# Substitutions in a minibinder against FliT

The binder covers a long, mostly helical surface of the flagellar protein FliT from Cohnella, where nonpolar and aromatic side chains lie among glutamines and charged residues. All structures here are predicted, and each binding outcome is computed from them rather than measured.

Target: MITPVAEIQETLLLLIQSFDQIGALDLEDEEQVEQLEALQLLQEEWKARLDVLGLKDAASNPQIETLLQAAYQSGLEAGAKLEAFKGEISAQFAKLQEGQRMKNAYNQAYNSSEGYFIDDKK

Starting binder: QIIKKLKKNIKILKKIIEEIEKIMEEADDVEDVSKVKRKKKKKKILKLIKKFLILIIIIVLYLLKILIAKQQ

The predicted pose of the binder on its target:
């Protein structure tokens, strides 16, 4: 049975493009958050399509092999970009928690008749 | 070689997912209304990042499996 090489190539290119789009999104914009959700659904569909088209059987084709390696690398890069964004959000949560800990320590020391101090500078 | 590199990257991604889950658990503490709204928005974005990292792992593993099979 002949695998449709052109359709596999197109689907791999779409997958690569979707991985690259993740790094370009501004997730503070709610419309772009909706774009991220749409990309997730499309990636699930494209992976399933590659399965049906027989990507494993077509992988000996040099053009498909090149796109496979590019898609693999783009996927790793998308993961790294999401990690960077997670780090940004984690820093924001740490800042909020540090402010709350300082308020709680201040209130606790201010209300304490015994004068205990809680040093929390995380 | 490719297998070792992929296993390392997958371990890193799994650790990131676990860190996101921990951050979301810590963010469940509600102090005031304005703080709740900011935490809810950031928590939604973290959920999306978690879902995407899981999907990326699945797709990357799928692609690697094919690349490894080609080498044999």
């Amino acid at each position: 049975m002949i695998t449709p090489v052109a359709e596999i190539q197109e689907t791999l290119l779409l997958l690569i493009q979707s991985f690259d789009q993740i790094g370009a999104l501004d997730l503070e914009d709610e419309e772009q958050v909706e774009q991220l959700e749409a990309l997730q659904l499309l990636q699930e569909e494209w992976k399933a399509r590659l399965d049906v088209l027989g990507l494993k059987d077509a992988a000996s084709n040099p053009q498909i092999e090149t796109l496979l390696q590019a898609a693999y690398q783009s996927g790793l890069e998308a993961g790294a970009k999401l990690e960077a964004f997670k780090g940004e959000i984690s820093a924001q949560f740490a800042k909020l928690q540090e402010g709350q800990r300082m308020k709680n320590a201040y209130n606790q020391a201010y209300n304490s008749s015994e004068g205990y101090f809680i040093d929390d500078k995380k | 070689q490719i297998i070792k590199k992929l296993k390392k990257n997958i371990k890193i991604l799994k650790k990131i997912i676990e860190e996101i889950e921990k951050i979301m658990e810590e963010a469940d503490d509600v102090e005031d209304v304005s703080k709740v709204k900011r935490k809810k928005k950031k928590k939604k974005i973290l959920k999306l990042i978690k879902k995407f990292l899981i999907l990326i792992i699945i797709i990357v593993l799928y692609l690697l499996k094919i690349l490894i099979a080609k080498q044999q």

The 72-residue binder lays two helices on this surface. Each step alters the reference, meaning the best design so far.

## Step 1: I66L

Is predicted binding up, down or flat after I66L?

Result: Flat, so the reference stays. On the binder's second helix, I66 rests against target L55 and K56. Leucine meets target A59 and L68 instead as the pose shifts, apparently an even trade.

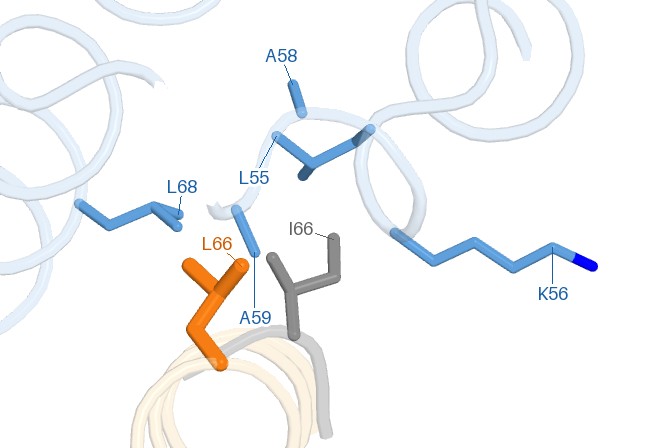
I66L near target L55, K56, A59 and L68, with the old side chain gray, the new one orange and target residues blue. The close-ups each come from a single predicted structure, whose polar contacts are dashed; the text follows the consensus of the predictions, so the two can differ.

## Step 2: L46G

Could you say whether L46G favours binding?

Result: It is predicted to be unfavourable and is discarded. L46, on the second helix, nestles against target I89 and F93, whereas glycine only grazes I89 and the pose shifts. Removing the side chain probably costs nonpolar packing and may loosen the helix.

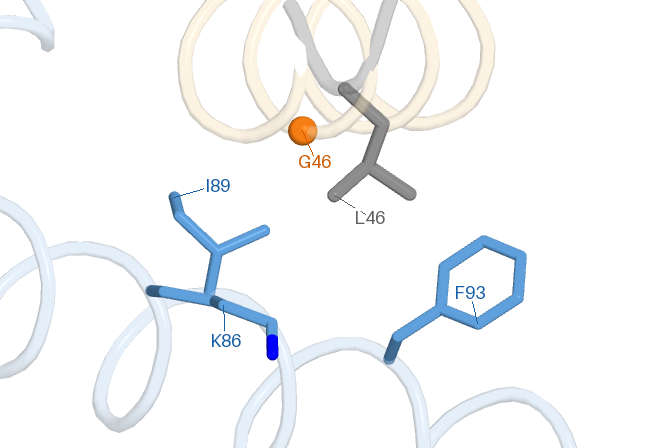
L46G with target K86, I89 and F93.

## Step 3: K35R

Is K35R an improvement or a regression?

Result: Neither; modelled binding is on par, and the reference stands. In the binder's loop, lysine skims target L96, and arginine skims L96, G99 and Q100. Exchanging positive side chains at the periphery plausibly matters little.

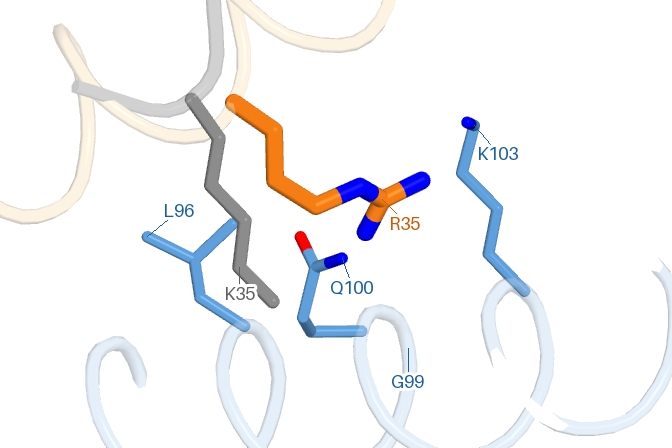
K35R with target L96, G99 and Q100.

## Step 4: F52E

Is F52E likely to harm binding?

Result: No, it is predicted to help, and it enters the reference. Midway along the second helix, F52 contacts target I22, L36, L39, Q40, Q43 and L82. Glutamate retains I22, Q40 and L82 and hydrogen-bonds to Q43, while binder I56 gains target F19 and G75. This partly polar site may prefer a hydrogen-bond acceptor to a bulky ring.

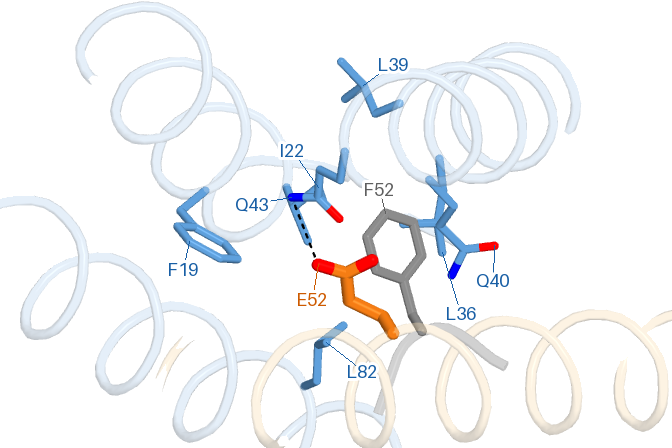
F52E with target I22, Q40, Q43 and L82.

## Step 5: K41M, V60T and Y62V

What happens to binding with K41M, V60T and Y62V?

Result: Predicted binding improves, and all three second-helix substitutions are kept. Position 41 trades a hydrogen bond to the target E28 backbone for packing against target E30. Position 60 keeps target Y72 but loses L76. Position 62 gives up target K47, L50 and D51, keeps L55 and adds K56. Smaller or uncharged side chains may fit better, but no single substitution can be credited.

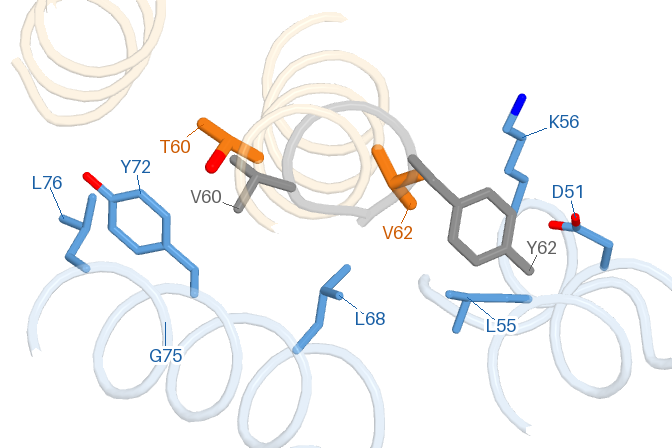
Y62V and V60T with target D51, L55, K56, Y72 and L76.

## Step 6: E31F, L48R and I59M

True or false: with E31F, L48R and I59M, the design binds less well than the reference.

Result: True, far less well in the prediction, so none is kept. The binder adopts a different pose. Its loop residue 31 goes from brushing target Q100 to lying against L96. On the second helix, position 48 loses target L36, E37 and Q40 and merely grazes Q35, while position 59 loses target L15, F19 and Y72. Disrupted nonpolar packing is a plausible cause, though the individual effects cannot be separated.

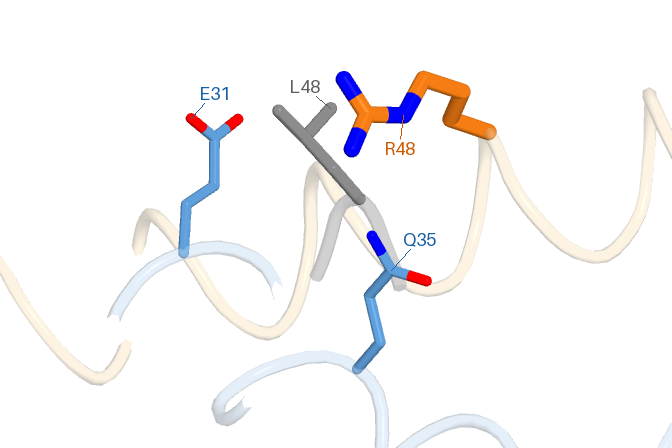
L48R with target E31 and Q35, the old binder laid onto the new pose.

## Step 7: E26D

Up, down or flat: where does E26D take binding?

Result: Flat in the model, leaving the reference unchanged. Either first-helix residue makes a backbone hydrogen bond with target Q97, so side-chain length seems unimportant.

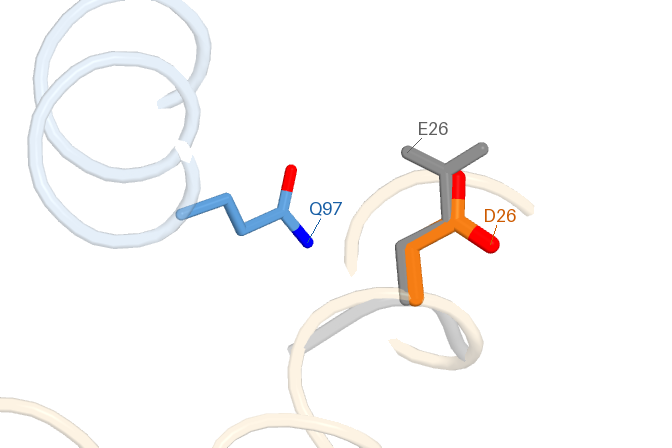
E26D with target Q97.

## Step 8: L6Y, K42D and I66L

Are L6Y, K42D and I66L favourable together?

Result: They are predicted to be neutral, and the set is dropped. First-helix position 6 keeps target Y72. Position 42, on the second helix, loses its hydrogen bond to target Q92, keeps F93 and gains I89. Position 66 adds target S60 and E65 to A59, while binder V62 loses target L55 and K56. Gains and losses may cancel.

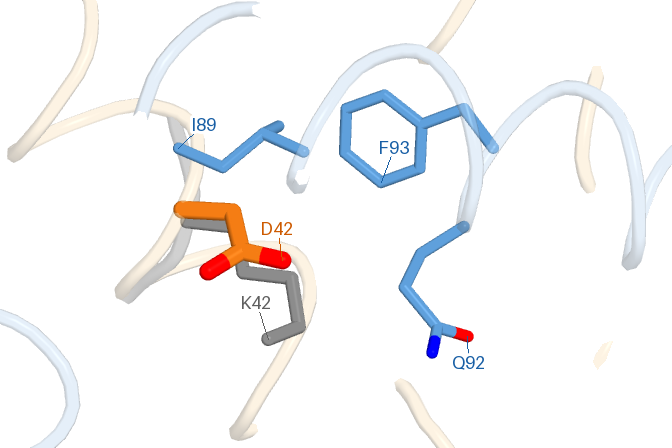
K42D with target I89, Q92 and F93.

## Step 9: N9T

Is the N9T variant an improvement or a regression?

Result: Neither; it is computed to be on par, and N9 stays. This first-helix position moves its packing from target L76 to Y72. Both small polar residues hydrogen-bond to Y72, which may make them interchangeable.

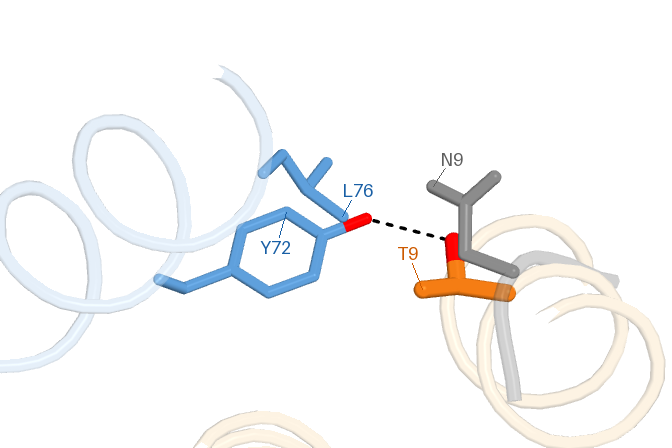
N9T with target Y72 and L76.

## Step 10: I20R

Is I20R likely to be harmful?

Result: Yes, predicted binding is far worse, and I20 is retained. On the first helix, isoleucine lies against target K86. Arginine does too, but brings positive charge close to that lysine, which loses its salt bridge with binder E19 and its contact with binder I23. Repulsion is the likely explanation.

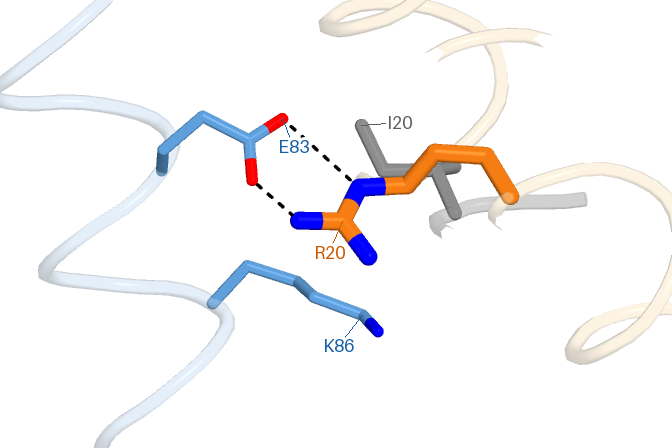
I20R with target E83 and K86.

## Step 11: K42D

What happens to binding with K42D alone?

Result: Binding is expected to improve, and D42 joins the reference. Lysine contacts target F93 and hydrogen-bonds to Q92; the shorter aspartate settles against I89, and binder M41 gains target V33. These contacts do not clearly explain the gain, though an acid may ease repulsion within this lysine-rich helix. The accompanying substitutions in step 8 apparently mask the benefit.

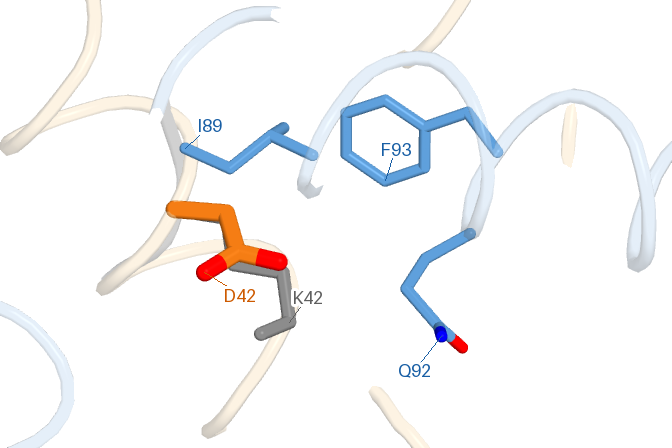
K42D beside target I89, Q92 and F93.

## Step 12: K44H

True or false: K44H weakens binding relative to the reference.

Result: False; it is predicted to bind about as well, and the reference holds. K44, on the second helix, forms a salt bridge with target E37, while histidine only brushes V33 and E37. That bridge appears dispensable.

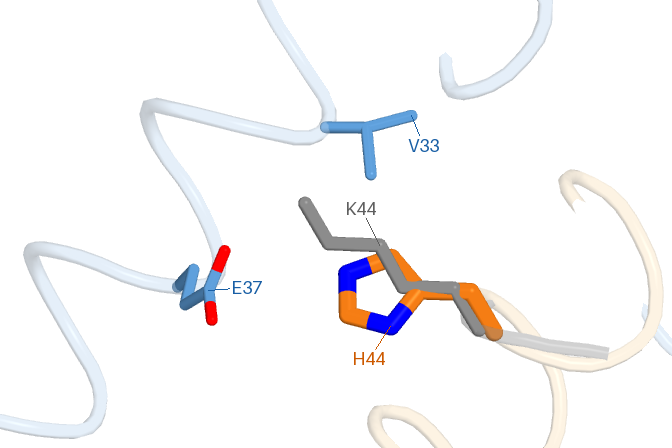
K44H with target V33 and E37.

## Step 13: D32A, I66L and L67A

Is binding up, down or flat after D32A, I66L and L67A?

Result: Sharply down in the prediction, so all are discarded. The alanines remove faint contacts, from loop position 32 to target L96 and from second-helix position 67 to target E65 and Q69. L66 again adds target S60 and E65. Elsewhere, binder N9, I59 and V62 lose target L76, A71 and L55, respectively. The earlier tolerance of I66L casts suspicion on the alanines, but neither is tested alone, and the contacts hardly explain so large a drop.

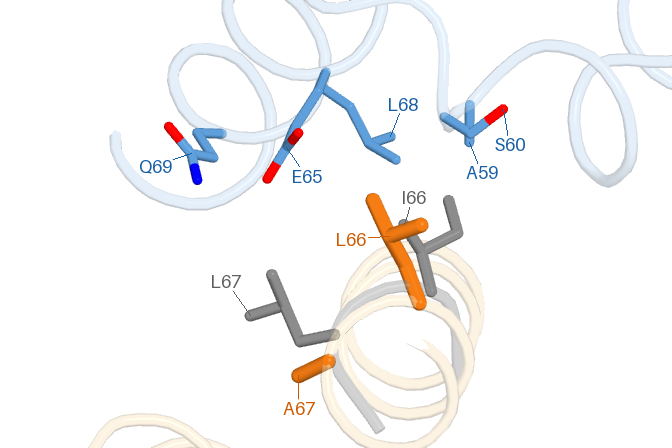
I66L and L67A with target A59, S60, E65 and Q69.

## Step 14: I59V

Would you call I59V a favourable change?

Result: It is modelled as neutral and is not adopted. I59, on the second helix, touches target L15, F19, A71 and Y72. The shorter valine reaches only A71 and Y72, which seems sufficient.

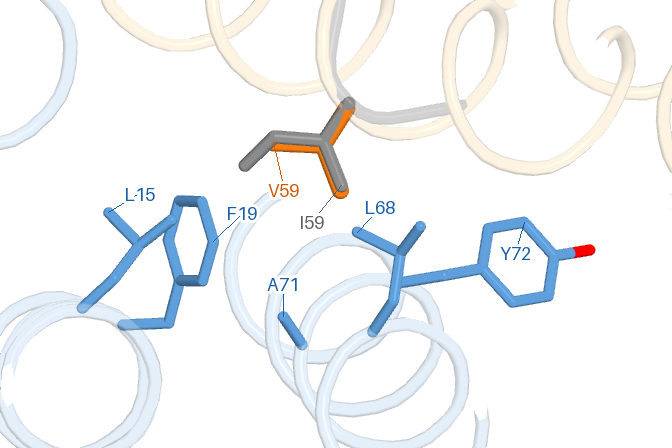
I59V with target L15, F19, A71 and Y72.

## Step 15: V62I

Does V62I bring an improvement or a regression?

Result: Neither; predicted binding is level, and V62 remains. Both side chains meet target L55 and K56 from the second helix, although binder I59 loses target F19. The extra carbon appears to add little.

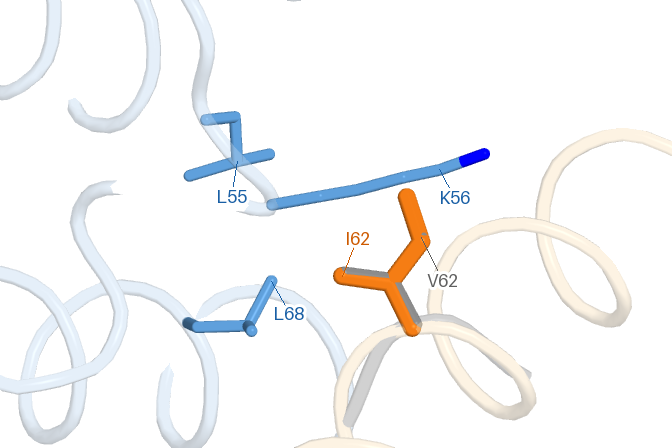
V62I with target L55, K56 and L68.

## Step 16: A27I

Is A27I likely to hurt binding?

Result: No, a benefit is predicted, and I27 is kept. At the end of the first helix, both residues contact target F93. Binder V30 now reaches that ring as binder I23 leaves it. The larger nonpolar side chain may cover the aromatic surface better.

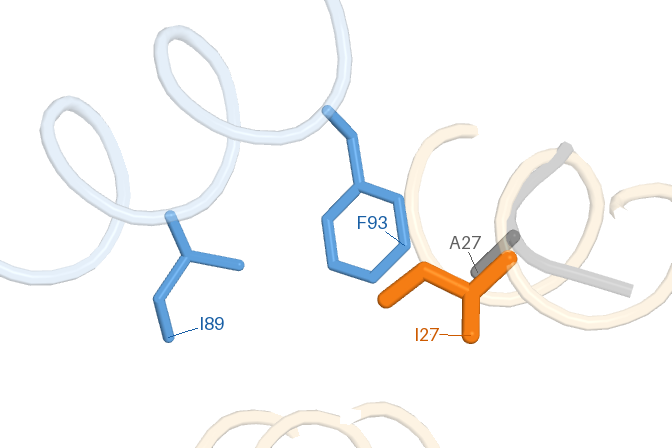
A27I with target I89 and F93.

## The design with A27I, K41M, K42D, F52E, V60T and Y62V

This last reference is the best overall. It is predicted to bind far better than the starting design, with a confidently modelled interface.

Final binder: QIIKKLKKNIKILKKIIEEIEKIMEEIDDVEDVSKVKRKKMDKKILKLIKKELILIIIITLVLLKILIAKQQ

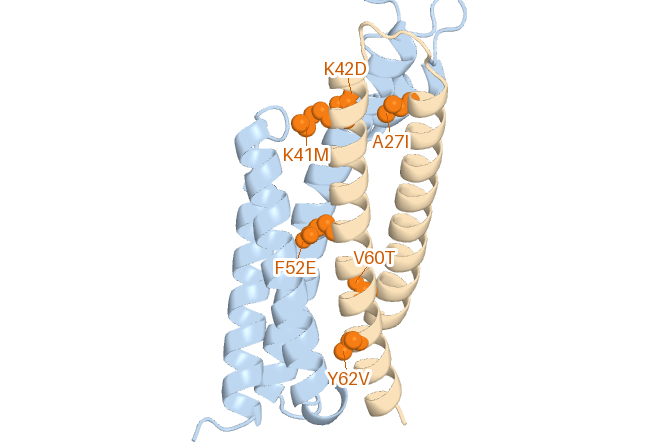
The whole final complex, with the target pale blue, the binder pale orange and side chains that differ from the start as orange spheres.

## What this target wants

The predictions favour nonpolar side chains along the binder's second helix: L46 against target I89, L48 against target L36, and isoleucine or valine at 59 against target A71 and Y72. Among these, they prefer glutamate at 52, hydrogen-bonded to target Q40 and Q43, and aspartate at 42. Binder M41, T60 and V62 are supported only as a group.

On the first helix, they favour isoleucine at 27 against target F93, and binder I20 and E19 beside target K86. Position 9 accepts asparagine or threonine.

They argue against positive charge near target K86, glycine at binder position 46, and the combinations E31F/L48R/I59M and D32A/I66L/L67A.